Nanobody design review for a DUF4429 domain-containing protein

The target is a DUF4429 domain-containing protein from Alphaproteobacteria, possibly a single domain of the full protein. Its sequence is: MKARGTNGQFELDGKQLIIHRKGILASMSQDGGGEVTVPVLHIKAIEFRSASIFRSGYLRVVVEGENQSGTGLWQATRDPYAVMFKLGRQQRAFKKFRDSLEKSMVKQARRQR

The site combines a strand whose backbone is available for pairing with a neighbouring helical surface near the C-terminus. The binder is a nanobody that starts as: QVQLQESGGGLVQPGGSLRLSCSASGSDSTTLLSGWYRQALGKQRELVANITGGGSTIYIDSVKGRFTISRDNAKNMVYLQMNSLKPEDTAVYFCNALKVVEGEPYIARFYWGQGTQVTVSS

Nothing is measured in a lab: the structures and the effect of each edit are computed predictions. Numbering is sequential along each chain and follows no antibody scheme. Each mutant is built from, and compared with, the best design so far, called the parent.

At the start, binder Y106, A108 and F110 in CDR3 form backbone hydrogen bonds with target F48, I46 and K44, respectively. Binder L98 and F110 lie against the target helix, and binder Y37 and N50 hydrogen-bond to the backbone of target V106.

The first mutant, P105→S in CDR3, scores far below the parent. The proline rests against target R49, just ahead of the paired backbone segment, and with serine the binder cannot be placed reliably. Proline restricts backbone motion, so it may help hold the loop in this particular pose.

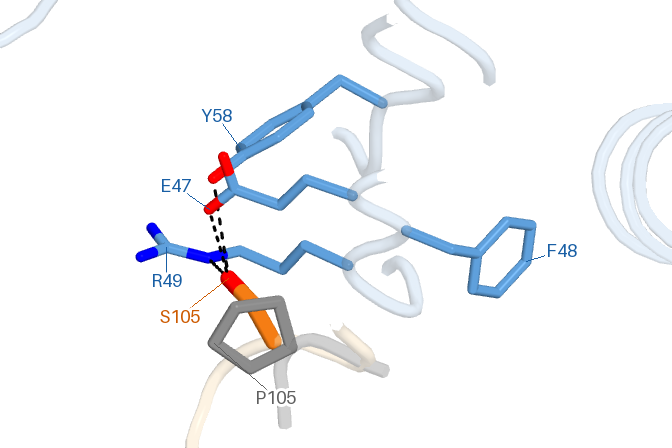
Binder edit P105→S, with the old side chain gray, the new one orange, and target E47, F48, R49 and Y58 blue. Dashes in these pictures mark polar contacts in a single prediction; only those that persist from model to model count as bonds in the text.

Combining N50→W, I58→N and A108→Q is predicted to weaken binding greatly. In the parent's CDR2, N50 contacts target V106 and K107 while I58 has no steady partner, and A108 pairs with target I46. Larger side chains at 50 and 108 could crowd the interface, but the mutant has no dependable pose to show this.

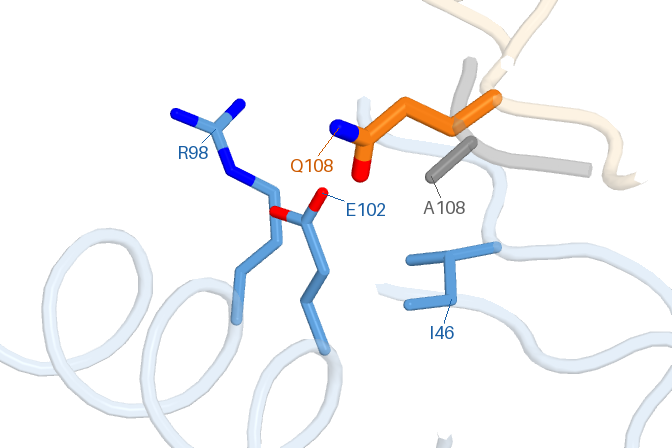
Binder edit A108→Q beside target I46, R98 and E102.

With L98→N, P105→W and Y106→E, predicted binding is sharply reduced. Binder L98 normally lies against target E102 and V106, P105 against target R49, and Y106 hydrogen-bonds to target E102. A glutamate facing E102 could be repelled, although the new arrangement is uncertain and any of the edits may contribute.

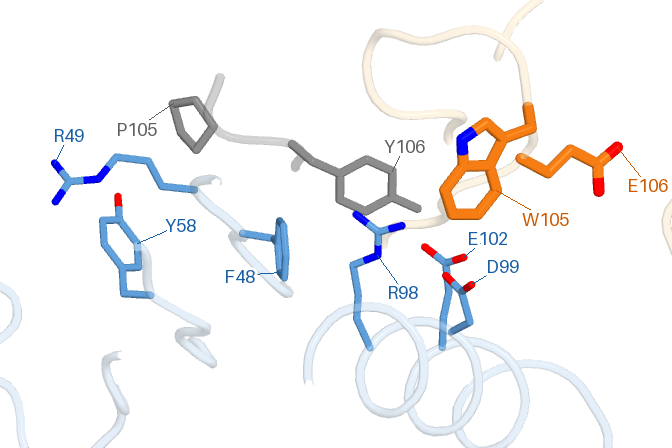
Y106→E and P105→W, laid onto the parent's pose, with target F48, R49, R98 and E102.

The mutant carrying I58→S, E104→D and P105→S scores far below the parent. Binder E104 hydrogen-bonds to the backbone and side chain of target S50, which a shorter aspartate might not reach. No reliable complex emerges, and P105→S alone already causes a large drop, so little can be said about its companions.

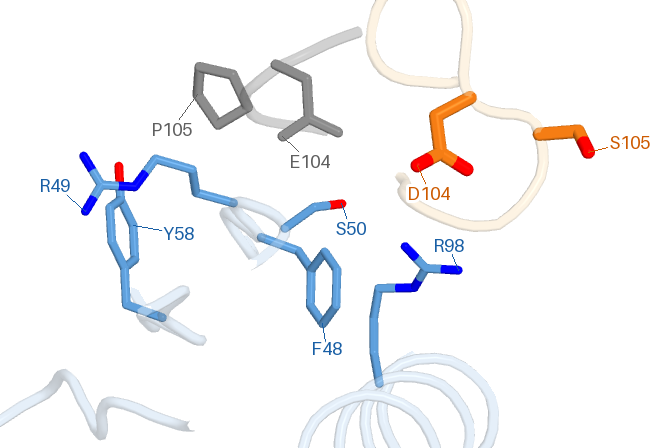
P105→S and E104→D, overlaid on the parent's pose, near target F48, R49 and S50.

The single edit Y106→R is predicted to strengthen binding, and this mutant becomes the parent. Tyrosine lies against target F48 and R98 and hydrogen-bonds to target E102. Arginine keeps the backbone bond to F48 and the contact with R98, and forms a salt bridge with E102. That charge pairing plausibly outweighs both the nearby positive charge of target R98 and some lost packing: binder L98 leaves target E102 and V106, and binder F110 also leaves V106.

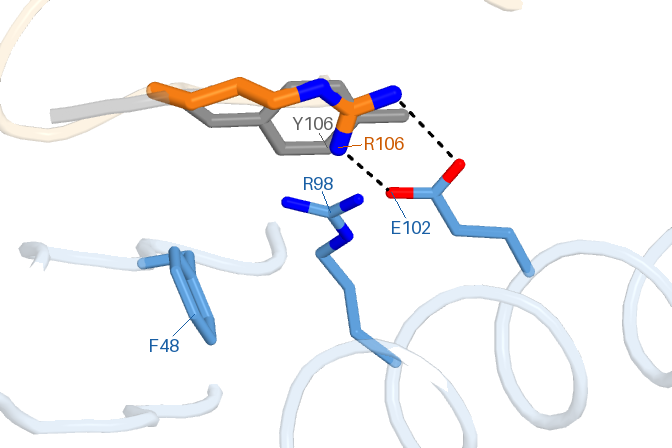
Binder edit Y106→R among target F48, R98 and E102.

On the new parent, P105→S is predicted to be very harmful. Serine keeps the contact with target R49 and adds packing and a hydrogen bond to target E47. Its neighbours lose out, however: binder E104 gives up its hydrogen bonds to target S50, and binder R106 no longer leans on target R98. A local gain appears to come at the expense of the surrounding loop.

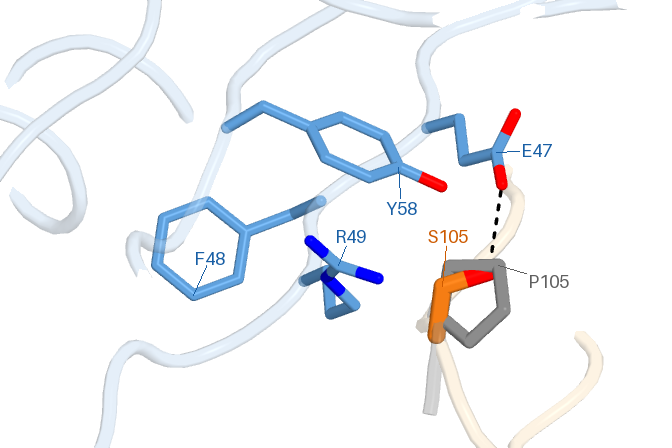
Binder edit P105→S with target E47, F48, R49 and Y58.

Together, S34→N, N50→D and R106→S are expected to reduce affinity substantially. Binder N34 in CDR1 moves into closer contact with target V106, while D50 only grazes it. S106 retains the backbone bond to target F48 but loses the salt bridge to target E102 and the packing against R98. That loss is a likely contributor, though it is not isolated, and new contacts from binder P105 to target E47 and binder W112 to target L41 do not compensate.

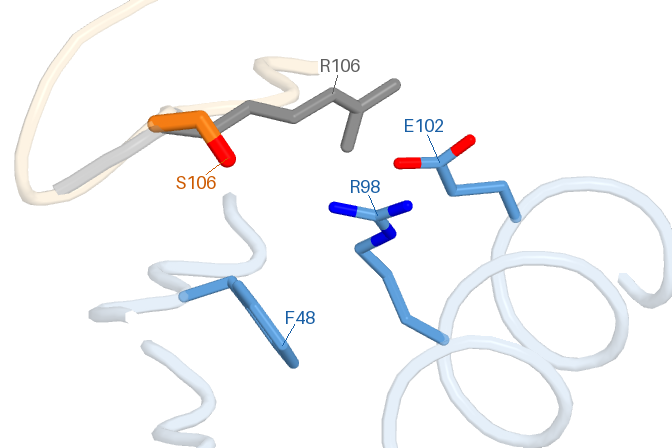
Binder edit R106→S facing target F48, R98 and E102.

Predicted binding is greatly reduced by Y59→L, E104→D and R106→N. Binder Y59 only brushes target A109, whereas E104 holds target S50 and R106 pairs with target E102. Shortening both CDR3 side chains and removing the positive charge may loosen the loop, but the mutant's placement is too uncertain to confirm it.

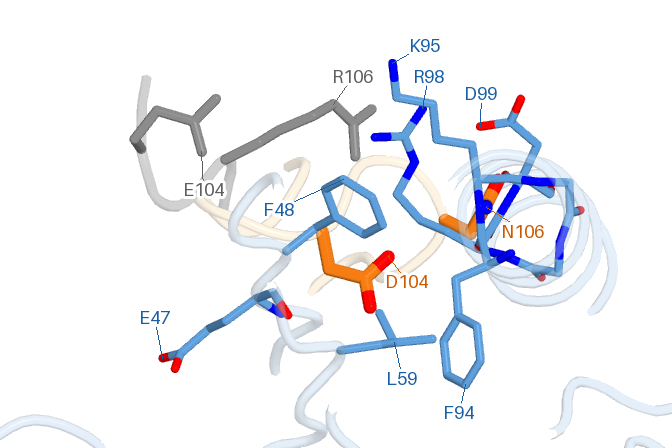
R106→N and E104→D, laid onto the parent's pose, with target residues including E47, F48 and R98.

P105→L on its own scores far below the parent. Leucine could in principle replace proline's nonpolar contact with target R49, yet the binder finds no convincing position. Hydrophobicity alone does not seem to be what proline supplies in this pose.

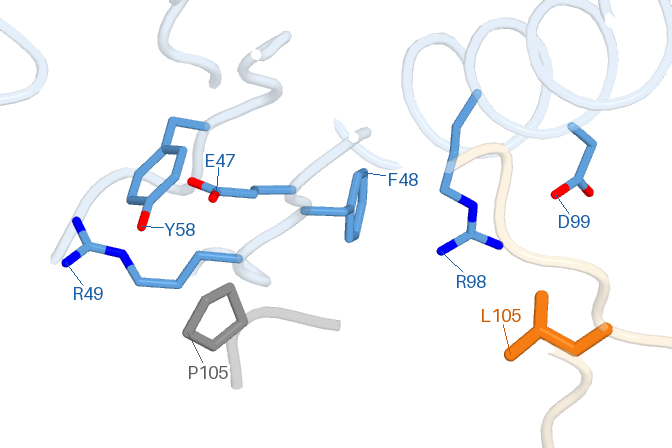
P105→L, overlaid on the parent's pose, near target E47, F48, R49 and Y58.

I58→V leaves predicted binding essentially unchanged and is not carried forward. In this parent the isoleucine touches target A109, and valine, one carbon smaller, has no steady contact. This CDR2 contact therefore appears to contribute little.

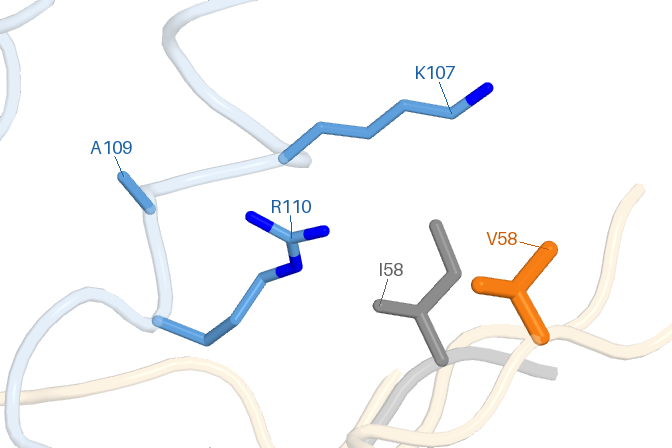
Binder edit I58→V beside target K107, A109 and R110.

P105→R is predicted to weaken binding. Arginine trades proline's contact with target R49 for a salt bridge to target E47. Binder E104 gains a salt bridge to target R55 but loses its hydrogen bonds to target S50. The new charge pairs may explain why the drop is smaller than with serine or leucine, but they do not make the exchange worthwhile.

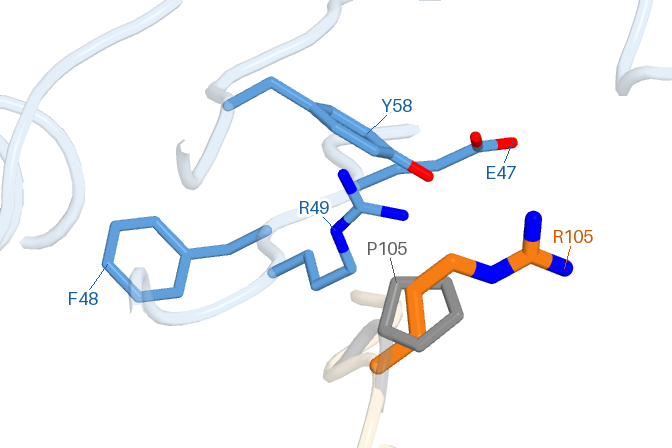
Binder edit P105→R with target E47, F48, R49 and Y58.

A108→D is expected to reduce affinity severely. The alanine sits in the middle of the paired segment, bonded through its backbone to target I46, and the mutant yields no trustworthy pose. Aspartate is a poor strand former and would bring a negative charge near target E102, either of which could disrupt the pairing.

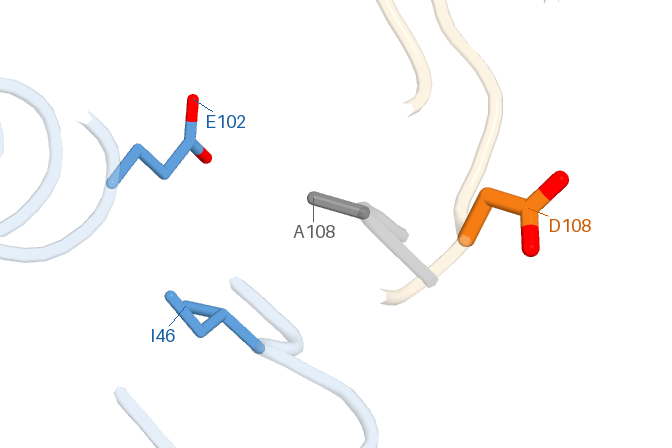
A108→D, laid onto the parent's pose, beside target I46 and E102.

The combination of R106→F, A108→D and R109→K scores far below the parent. Phenylalanine cannot form the salt bridge to target E102, while lysine conservatively replaces a residue that only skims target K44, A45 and S69. The complex is unresolved, and since A108→D is enough for a large loss, the other edits cannot be judged.

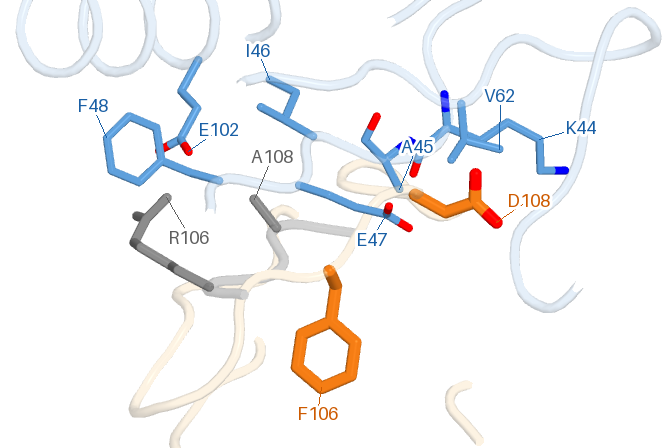
R106→F and A108→D, overlaid on the parent's pose, with target K44, I46, F48 and E102.

I58→S, E104→G and P105→S are jointly predicted to be very harmful. They replace side chains that contact target A109, S50 and R49, respectively, and no well-defined binding mode remains. Glycine followed by serine should be much more flexible than glutamate followed by proline, which may leave this part of CDR3 poorly organised.

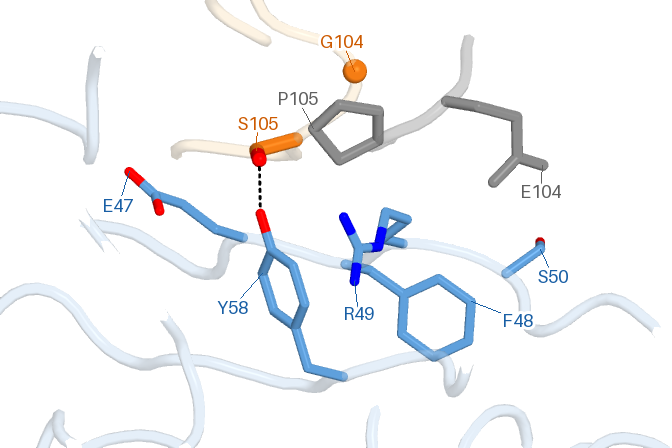
Binder edits P105→S and E104→G near target E47, R49 and S50.

With T52→D, P105→I and R106→W, predicted binding is reduced. Binder position 52 has no steady partner before or after. I105 makes only glancing contact with target E47, F48 and Y58, and binder E104 loses its hydrogen bonds to target S50. W106 keeps the backbone bond and spreads over target I46, F48, R98 and E102 without a salt bridge. There seems to be room for a large side chain at 106, though its own effect is not separated.

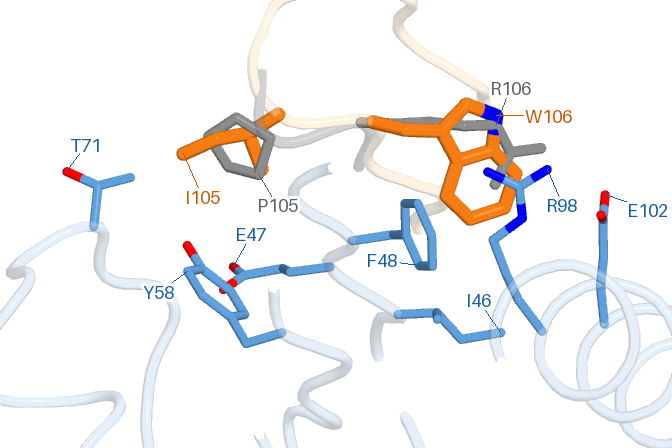
Binder edits R106→W and P105→I among target I46, E47, F48, R98 and E102.

The mutant with D28→I, I58→S and P105→S scores far above the parent and replaces it, carrying all three edits forward. The pose shifts. S105 hydrogen-bonds to and lies against target E47 in place of proline's contact with R49, S58 leaves target A109 and just reaches R110, and position 28 in CDR1 still has no steady contact. Elsewhere in CDR1, L32 now meets target E102, and L33 meets target V106 and R110. Binder E104 loses its bonds to target S50, and binder F110 comes away from target I46.

The new CDR1 packing against the helix is a plausible source of the gain, but no single edit can take the credit. P105→S alone is predicted to be very harmful, as is the same pair of serines with E104→G. D28→I may help by reshaping CDR1, although its own contacts offer no explanation.

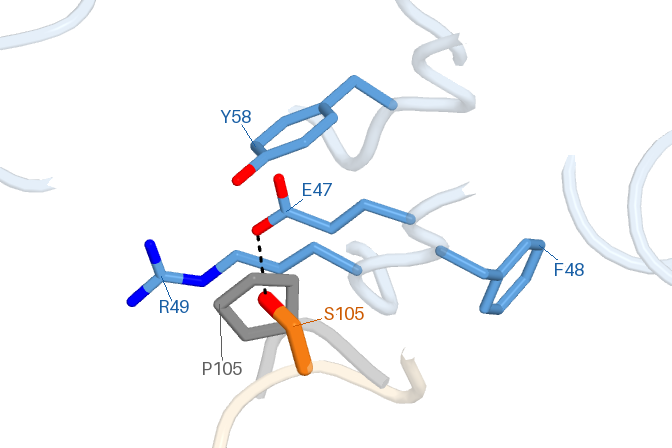
Binder edit P105→S alongside target E47, F48, R49 and Y58.

Y59→T is predicted to be harmless but brings no gain, so the parent stays. Tyrosine has no steady target contact, and threonine only brushes target R113. The salt bridge that binder E104 makes with target R49 in this parent disappears, suggesting that it is dispensable.

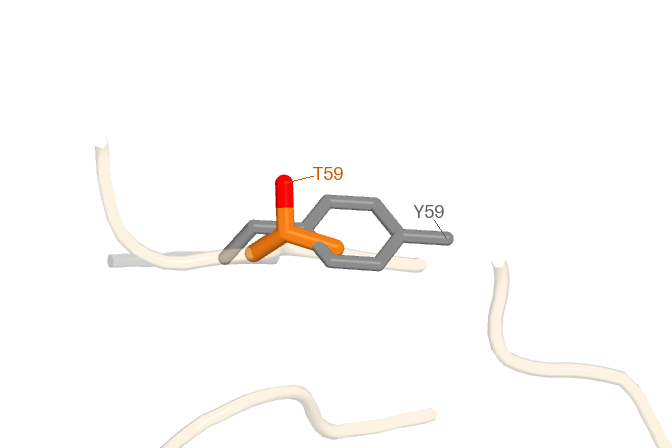
Binder edit Y59→T, with no target residue close enough to be drawn.

S56→E scores about level with the parent and is not kept. This CDR2 serine hydrogen-bonds to target R110 through both backbone and side chain, whereas glutamate lies against it and forms a salt bridge. The link from binder E104 to target R49 is lost again. Overall, one set of polar contacts seems to replace another of similar worth.

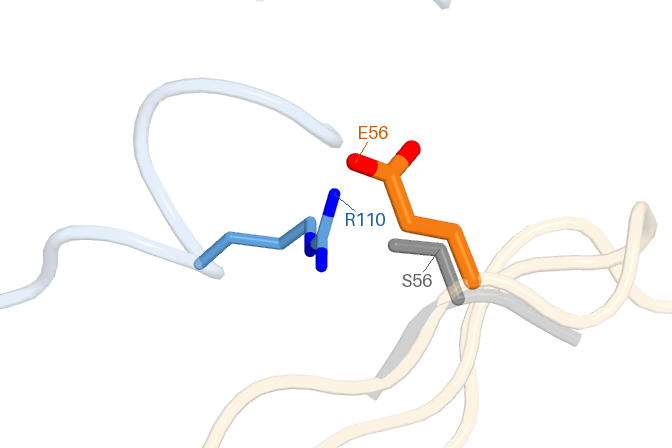
Binder edit S56→E next to target R110.

N50→D, S105→Y and F110→P together are predicted to weaken binding greatly. The pose shifts, and D50 loses asparagine's hold on target R110 despite its complementary charge. Y105 only skims target E47 and F48. P110 loses phenylalanine's contacts with target K44, M105 and A109, including the backbone bond to K44. Binder T52, E104 and I107 also part from target R110, R49 and E47, respectively. Proline has no backbone NH to donate and suits strands poorly, making it a likely but unproven cause.

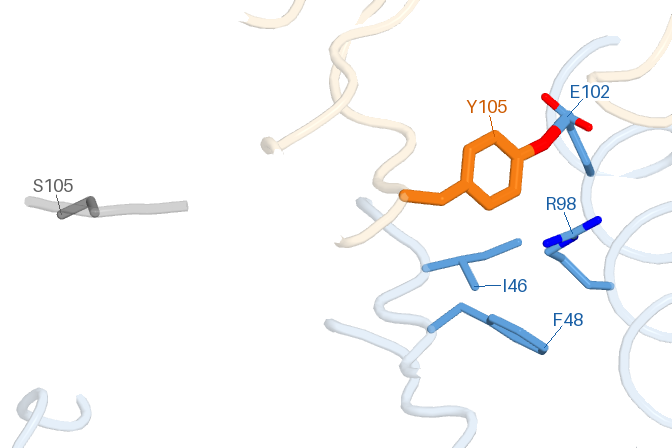
S105→Y, with the old binder laid onto the new pose, near target I46, F48, R98 and E102.

The best design overall carries D28→I, I58→S, P105→S and Y106→R, and scores far above the starting nanobody, with a confidently predicted interface. Its sequence is: QVQLQESGGGLVQPGGSLRLSCSASGSISTTLLSGWYRQALGKQRELVANITGGGSTSYIDSVKGRFTISRDNAKNMVYLQMNSLKPEDTAVYFCNALKVVEGESRIARFYWGQGTQVTVSS

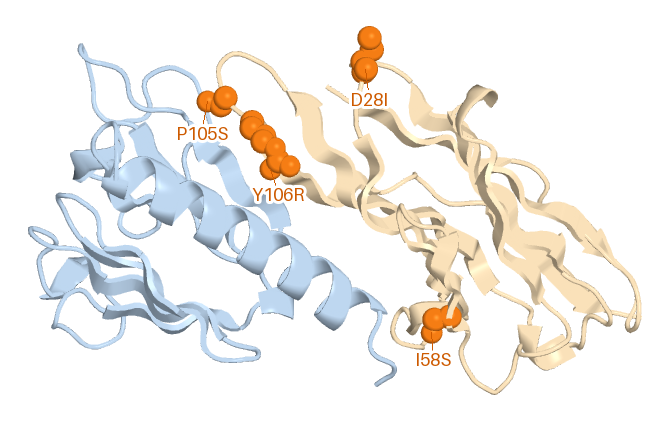
The whole final complex, with the target pale blue, the binder pale orange and side chains that differ from the start as orange spheres.

The predictions favor a binder whose CDR3 runs along the target strand, with positions 106, 108 and 110 bonded through the backbone to target F48, I46 and K44. Arginine at 106, reaching target E102, is the only single edit predicted to be helpful. Alanine at 108 and phenylalanine at 110 are worth retaining, the latter for its contact with target K44, M105 and A109, although few alternatives are tested.

On the helix, the favored pose places the nonpolar binder residues L32, L33 and L98 against target E102, V106 and M105, respectively, and surrounds target R110 with the polar CDR2 residues N50, T52, S56 and T57. Glutamate at binder position 56 and threonine at 59 appear tolerated, as does valine at 58 in the earlier pose. Position 105 depends on context: proline is preferred in the earlier pose, while serine bonded to target E47 is favored only in the shifted design that also has I28 and S58.

The predictions argue against aspartate at binder position 108 and against replacing P105 in isolation. Less directly, because the evidence comes from combined edits, they also disfavor short or acidic side chains at 106, aspartate at 50 and proline at 110.